Client: The target is an acyl-homoserine-lactone synthase from Rhodobacterales: MLRYLYATDLERAPDLAAGMFRDRAAQFRDRLGWDVQVDALGWETDQYDVCDPLYVIATDRSGAHLGSLRFLPTTGPHMLAEVFPHLAPRIHDRDVWEATRFCLAPRSPLGTARLLLLAASQLGLSMGLTHALGVFDGAMPRVYRRLGWEPEVLGQAAGIAAGRWTFDPAIHDRLCHATGVSPQRARDWFEADLGHLPLPT

The starting design is a 78-residue minibinder: MMTEQQIKEAFIILQNHFGLVKYVLRNELDPEERKDLLRHLESRLESLAEQVESSDSGDEELADAIDAFIEFAREEIQ

In silico complex, binder last:
């Protein structure tokens, strides 16, 4: 199942929030014993979690966190512009959002990564966005192509790249097919969380 | 030269990529290609460690964390 929650709305789902932020921390603590950005609750957070980002969250049948992405509009604070400004010219465009913190629970099912890409695609199409931005290792575009959605590289330095994914109905249909999620079910999940709110303009 | 914030964020990004390629995509990628990607990511982490060690900031905790992950990654690639 897919959830679409602004940080303010996620506060009303405290168990899901805890699951997400602990799973973001788990790759550092449980596997490697490293806590650089982990707080006293065992949560991994950063300065962007307080900018009212939109979280895209995959859950199991019980509502437990399986994986997530964090989206921020490029018209506000975002990582590419503030941490990696050398990788691409600053983008300030209401139709372009940035995705960060692609996170999977330690035991997430196979296919959860593609399900999160489907959710990102649904978000962009439903909100009338043209592109999502991201920062990744320069070798990763072919991995994203294997998942069904390859980015265009905007710039690269020291092996770290900035890229953009184009929101495209044809790509969306392929992601629906690859995940076994019907287009109607993908829309129904989005509308359950955000269908009552004005879309950004 | 990367800043300390850039190194910390790159380290998080590379760890997430390593986990994705090693565990989540184990059936999606050709085994040899997957191993080559994991070696590539490990080599990138070595480059980050060198930058921290050459930095006047001297963030030993970050350098130790990167070195620990590199040792873990080498074992996982075997």
């Amino acid at each position: 199942m897919l959830r679409y929650l602004y940080a303010t709305d996620l506060e009303r789902a405290p168990d899901l929030a805890a699951g997400m932020f602990r799973d973001r921390a788990a790759q550092f603590r449980d596997r490697l014993g490293w806590d650089v950005q982990v707080d006293a609750l065992g949560w991994e957070t950063d300065q962007y979690d307080v900018c009212d980002p939109l979280y895209v969250i995959a859950t199991d049948r019980s509502g437990a966190h399986l994986g997530s992405l964090r989206f921020l509009p490029t018209t506000g604070p975002h990582m590419l512009a503030e941490v990696f400004p050398h990788l691409a010219p600053r983008i300030h465009d209401r139709d372009v959002w940035e995705a960060t913190r692609f996170c999977l629970a330690p035991r997430s099912p196979l296919g959860t990564a593609r399900l999160l890409l489907l959710a990102a695609s649904q978000l962009g199409l439903s909100m009338g966005l043209t592109h999502a931005l991201g920062v990744f290792d320069g070798a990763m575009p072919r991995v994203y192509r294997r998942l069904g959605w390859e980015p265009e590289v905007l710039g690269q330095a020291a092996g770290i790249a900035a890229g953009r994914w184009t929101f495209d109905p044809a790509i969306h249909d392929r992601l629906c097919h690859a995940t076994g999620v019907s287009p109607q079910r993908a829309r129904d999940w989005f509308e359950a969380d955000l269908g009552h709110l004005p879309l950004p303009t | 030269m990367m800043t300390e914030q850039q190194i910390k964020e790159a380290f998080i990004i590379l760890q997430n990529h390593f986990g994705l390629v090693k565990y989540v995509l184990r059936n999606e990628l050709d085994p040899e290609e997957r191993k080559d990607l994991l070696r590539h990511l490990e080599s990138r982490l070595e480059s980050l460690a060198e930058q921290v060690e050459s930095s006047d900031s001297g963030d030993e905790e970050l350098a130790d964390a990167i070195d620990a992950f590199i040792e873990f990654a080498r074992e996982e690639i075997q």

Where does it sit?

Consultant: Its first helix runs from the target's V83 and F84, past F102 and F136, to R114 and L147. Its second faces target D137 and R142, and its third lies by W34. All structures and binding effects here are computed, not measured. Each step is compared with the incumbent, the best design so far.

Client: The first change is L41F, in the binder's second helix, where leucine rests against target D137. What happens?

Consultant: It is predicted to improve binding and joins the incumbent. Phenylalanine keeps D137 and reaches target M140. Methionine pairs well with aromatic rings, so the added nonpolar contact probably explains the gain.

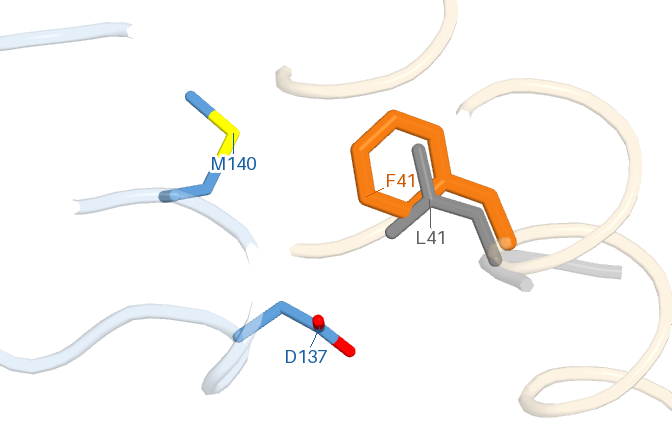
L41F beside target D137 and M140, with the old side chain gray, the new one orange and target residues blue. The close-ups each come from a single predicted structure, whose polar contacts are dashed; the description keeps to bonds found in a majority of the models.

Client: And N16G, in the first helix? The asparagine hydrogen-bonds to target Q27.

Consultant: Predicted binding is about the same, so N16 stays. Glycine only grazes Q27, suggesting that the bond contributes little.

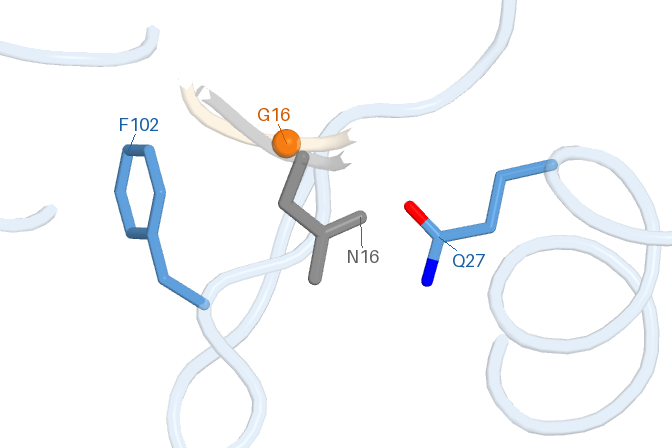
N16G with target Q27 and F102.

Client: What about L37D? This second-helix leucine lightly brushes target A139, R142 and V143.

Consultant: Predicted binding is far weaker, and the change is dropped. Aspartate forms a salt bridge with R142, but binder H40 loses its packing against target D137, and binder R44 its bond to the target's A158 backbone. A charge may be costly beside these nonpolar residues, and aspartate also suits helices poorly.

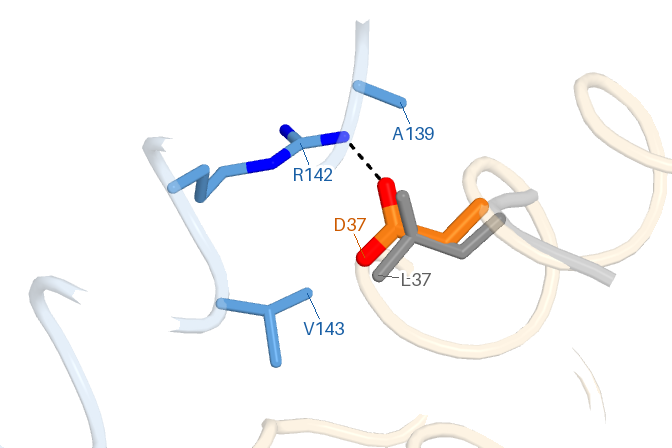
L37D with target A139, R142 and V143.

Client: Next is V24D, in the first helix, where valine touches target L104.

Consultant: The design is more likely to bind, by the model, so the incumbent now carries L41F/V24D. Aspartate keeps L104, adds target A113 and hydrogen-bonds to the backbone of T112 and A113. These residues begin a target helix, whose exposed amide groups are natural partners for a carboxylate. Capping them is the likely benefit.

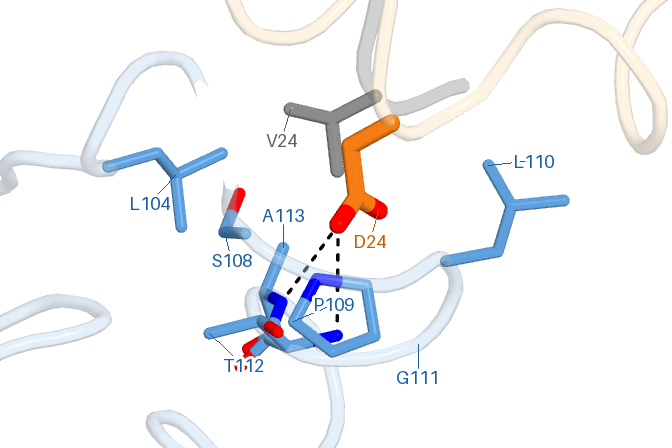
V24D with target L104 and the stretch from S108 to A113.

Client: How does N16G fare on this incumbent, where the asparagine bonds to the target's F102 backbone?

Consultant: Again, predicted binding hardly moves, and N16 remains. Glycine bonds to target Q27 through its own backbone, and binder L20 picks up target L147. The asparagine appears dispensable in both settings.

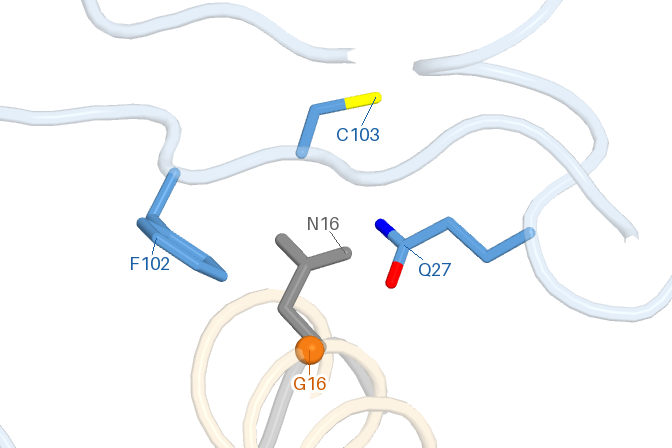
N16G with target Q27, F102 and C103.

Client: L29F alters the loop after the first helix, where leucine lies against target R146.

Consultant: It is predicted to leave binding much as it was, and is not kept. The ring retains R146 and adds target V143, so extra contact alone evidently need not help.

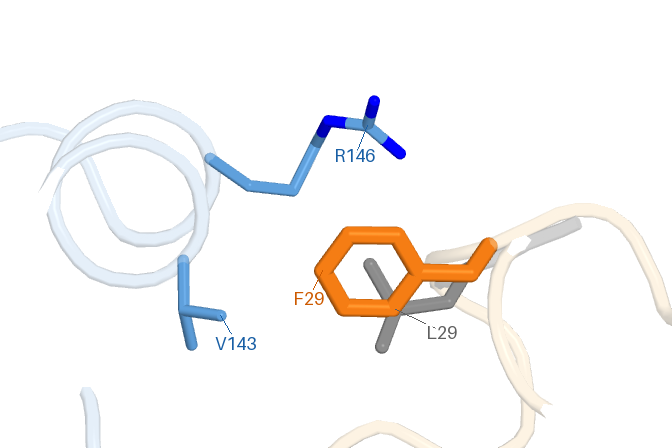
L29F with target V143 and R146.

Client: What of Y23Q? This first-helix tyrosine only skims target R31 and L110.

Consultant: The design is about as likely to bind, by the model, so tyrosine stays. Glutamine bonds to the target's P106 backbone, perhaps merely replacing the water that would otherwise do so.

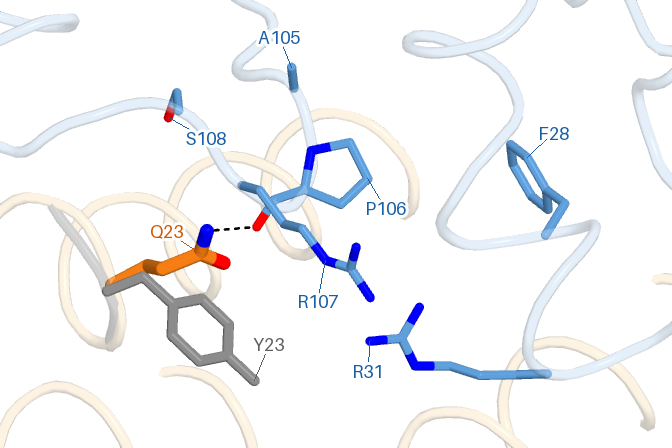
Y23Q with target F28, R31 and A105 through S108.

Client: And L37I? In the incumbent, the leucine sits against target V143.

Consultant: It is predicted to impair binding and is set aside. Isoleucine touches target R142 instead, while binder D24 loses its packing with A113 and binder R44 its bond to A158. The two side chains are equally large, so shape is the likely issue: isoleucine branches close to the backbone.

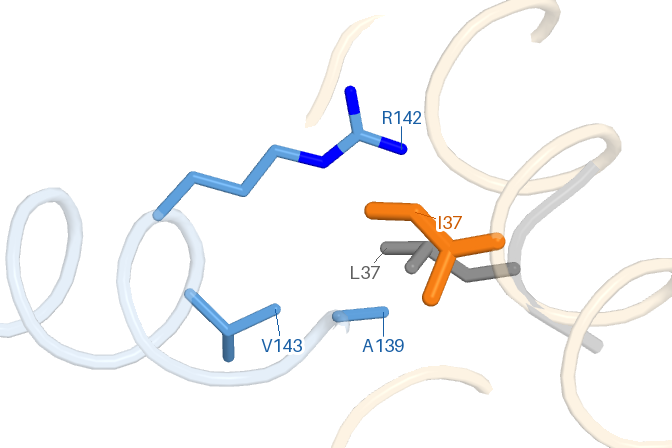
L37I with target A139, R142 and V143.

Client: F69M is in the third helix, where the phenylalanine has no consistent target partner in the incumbent.

Consultant: Predicted binding is essentially unchanged, and the incumbent stands. Methionine just brushes target L32, so this position seems peripheral.

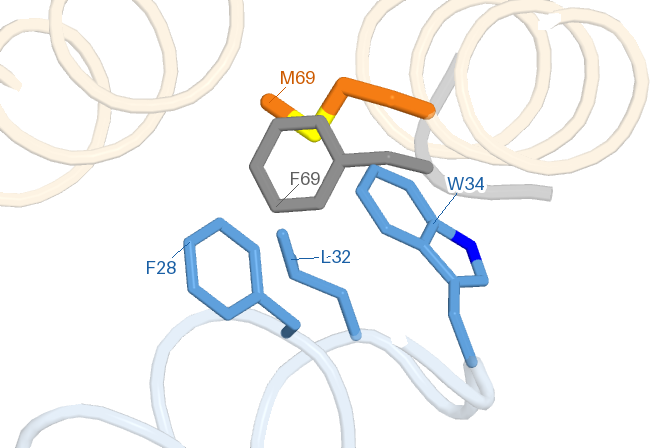
F69M with target F28, L32 and W34.

Client: E9K reverses a charge in the first helix. Glutamate touches target M79 and F84 and forms a salt bridge with R101, but lies near the negative D46.

Consultant: The reversal has little predicted effect on binding and is not adopted. Lysine pairs with D46, hydrogen-bonds to target Q47 and touches M79, V83 and F84. With both charges nearby, it probably trades one salt bridge for another.

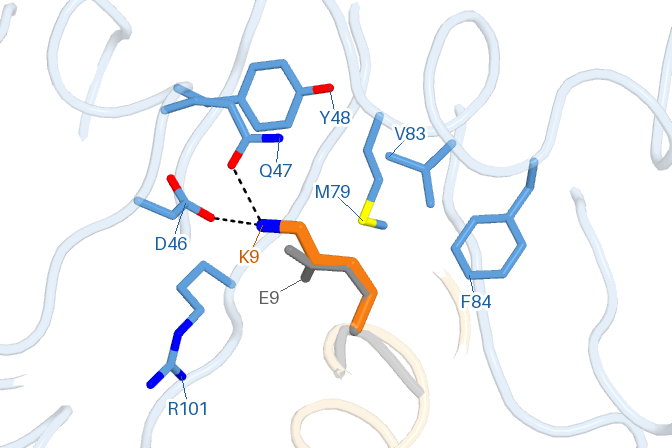
E9K with target D46, Q47, M79, V83, F84 and R101.

Client: What does Y23E do, given the tyrosine's faint contact with target R31 and L110?

Consultant: Predicted binding stays level, so Y23 remains. Glutamate only grazes L110 and forms no salt bridge with R31, apparently leaving its charge unused.

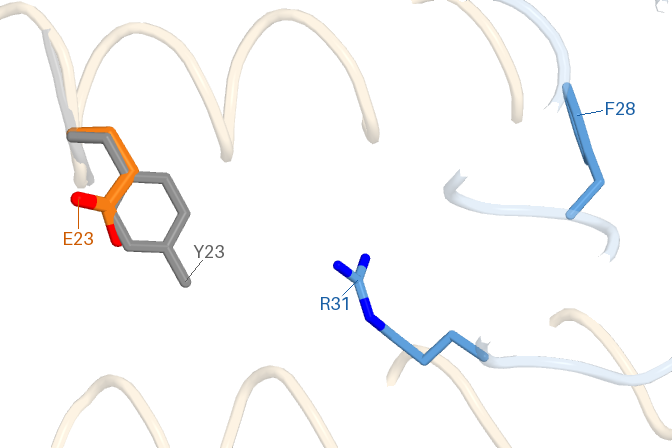
Y23E with target F28 and R31.

Client: Then A65I, in the third helix, where alanine meets target W34.

Consultant: The model finds this about as likely to bind, and alanine stays. Isoleucine lies against target W43 instead, as do binder F11 and I12. The contacts don't explain why this added packing brings no gain.

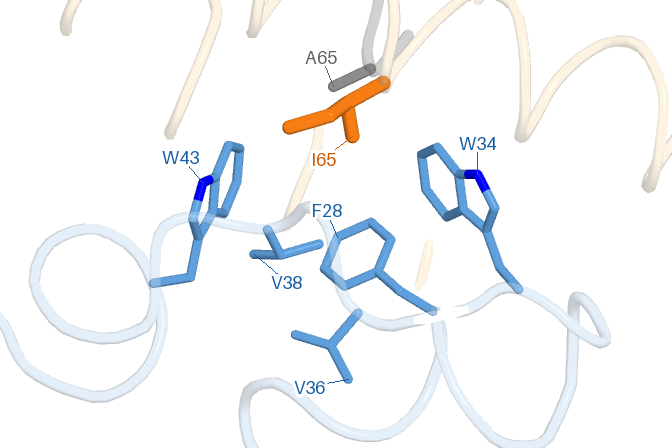
A65I with target F28, W34, V36, V38 and W43.

Client: And Y23V, replacing that same light touch on target R31 and L110?

Consultant: There is no real shift in predicted binding, and the change is left out. Valine skims L110, and position 23 seems tolerant. Binder D24 also loses its bonds to T112 and A113 with no evident penalty, which makes the capping explanation less certain.

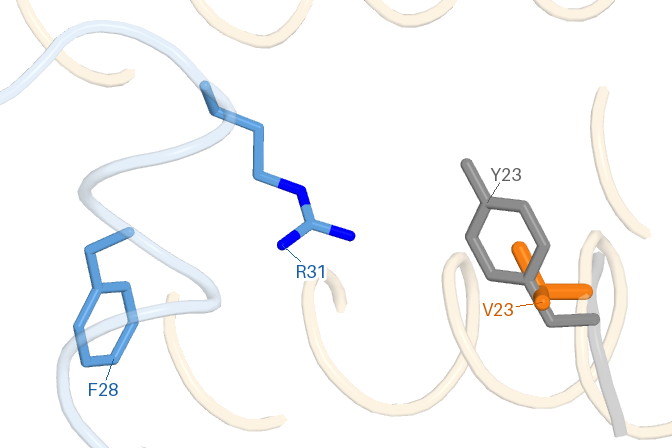
Y23V with target F28 and R31.

Client: A10E is in the first helix, where alanine contacts target I160.

Consultant: It is predicted neither to strengthen nor to weaken binding appreciably, so A10 stays. Glutamate keeps I160 and adds target F84, while binder R44 loses its A158 bond and binder A65 leaves W34. These shifts may cancel.

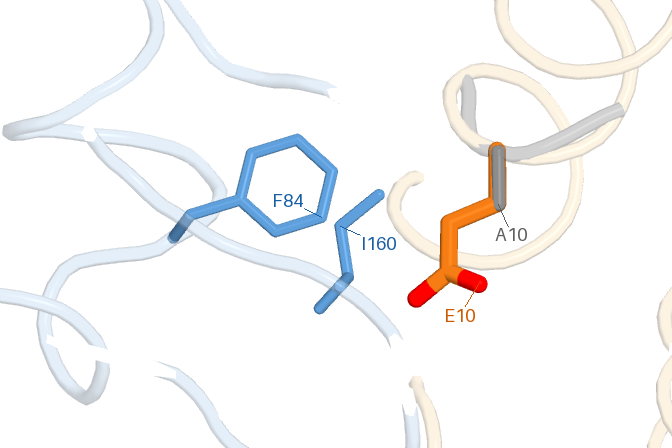
A10E with target F84 and I160.

Client: What about E28F, at the end of the first helix? Glutamate has a salt bridge with target R114 and a backbone hydrogen bond to R146.

Consultant: Predicted binding is comparable, and glutamate is retained. The ring lies against R114, R146 and target L147. Arginine offers a flat face as well as a charge, so packing plausibly compensates for the lost polar bonds.

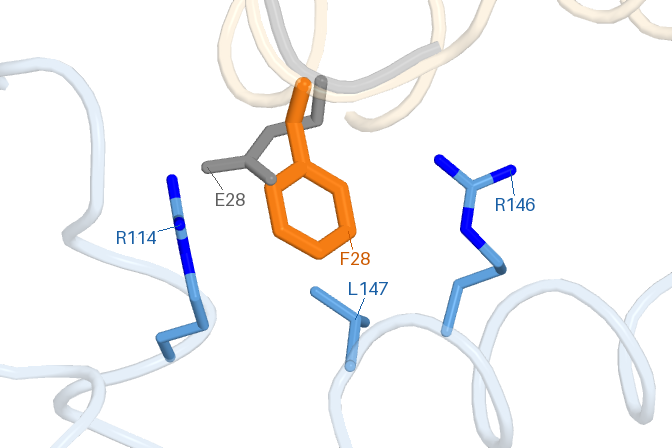
E28F with target R114, R146 and L147.

Client: And L37V, shortening the leucine that touches target V143?

Consultant: The design is less likely to bind, by the model, so leucine stays. Valine still reaches V143, and binder D36 gains a salt bridge with target R142. Binder D24 loses T112 and A113, but that also happens with Y23V, so the contacts don't settle the cause. Aspartate, isoleucine and valine all favor helices less than leucine does, and may seat the second helix less well.

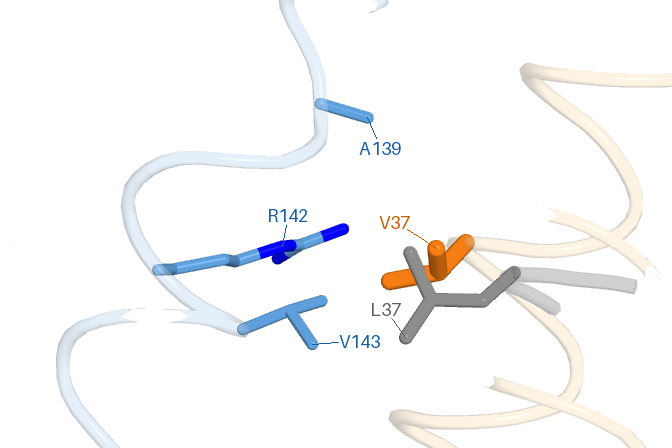
L37V with target A139, R142 and V143.

Client: Which design is best overall?

Consultant: L41F/V24D, with a confidently modelled interface and far stronger predicted binding than the start: MMTEQQIKEAFIILQNHFGLVKYDLRNELDPEERKDLLRHFESRLESLAEQVESSDSGDEELADAIDAFIEFAREEIQ

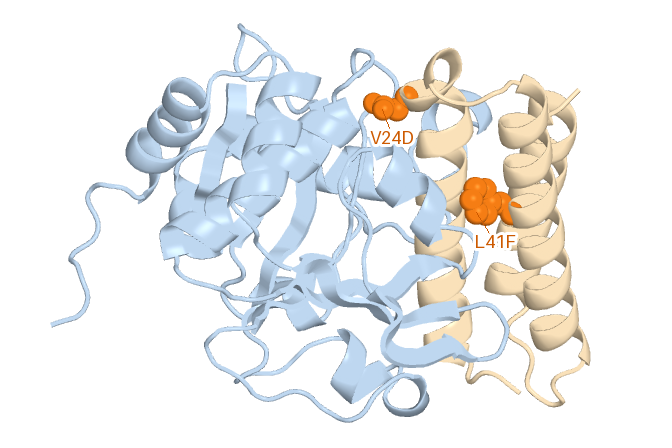
The whole final complex, target pale blue and binder pale orange, with the L41F/V24D side chains as orange spheres.

Client: What does this target want from a binder?

Consultant: The predictions favor an aromatic ring at binder position 41 to reach target M140, aspartate at 24 by the helix starting at target T112, and leucine at 37 beside target V143.

Around these, binder I13 and L20 make nonpolar contact with target F136 and F102, respectively. Binder H17, H40 and R44 engage target D137, and binder E33 pairs with target R142 and R146. These positions are never varied, so their importance is inferred from structure alone.

Binder positions 9, 10, 16, 23, 28, 29, 65 and 69 tolerate the changes tried without predicted gain. The predictions argue against isoleucine, valine and especially aspartate at 37, and against assuming that a new salt bridge or extra contact makes a better design.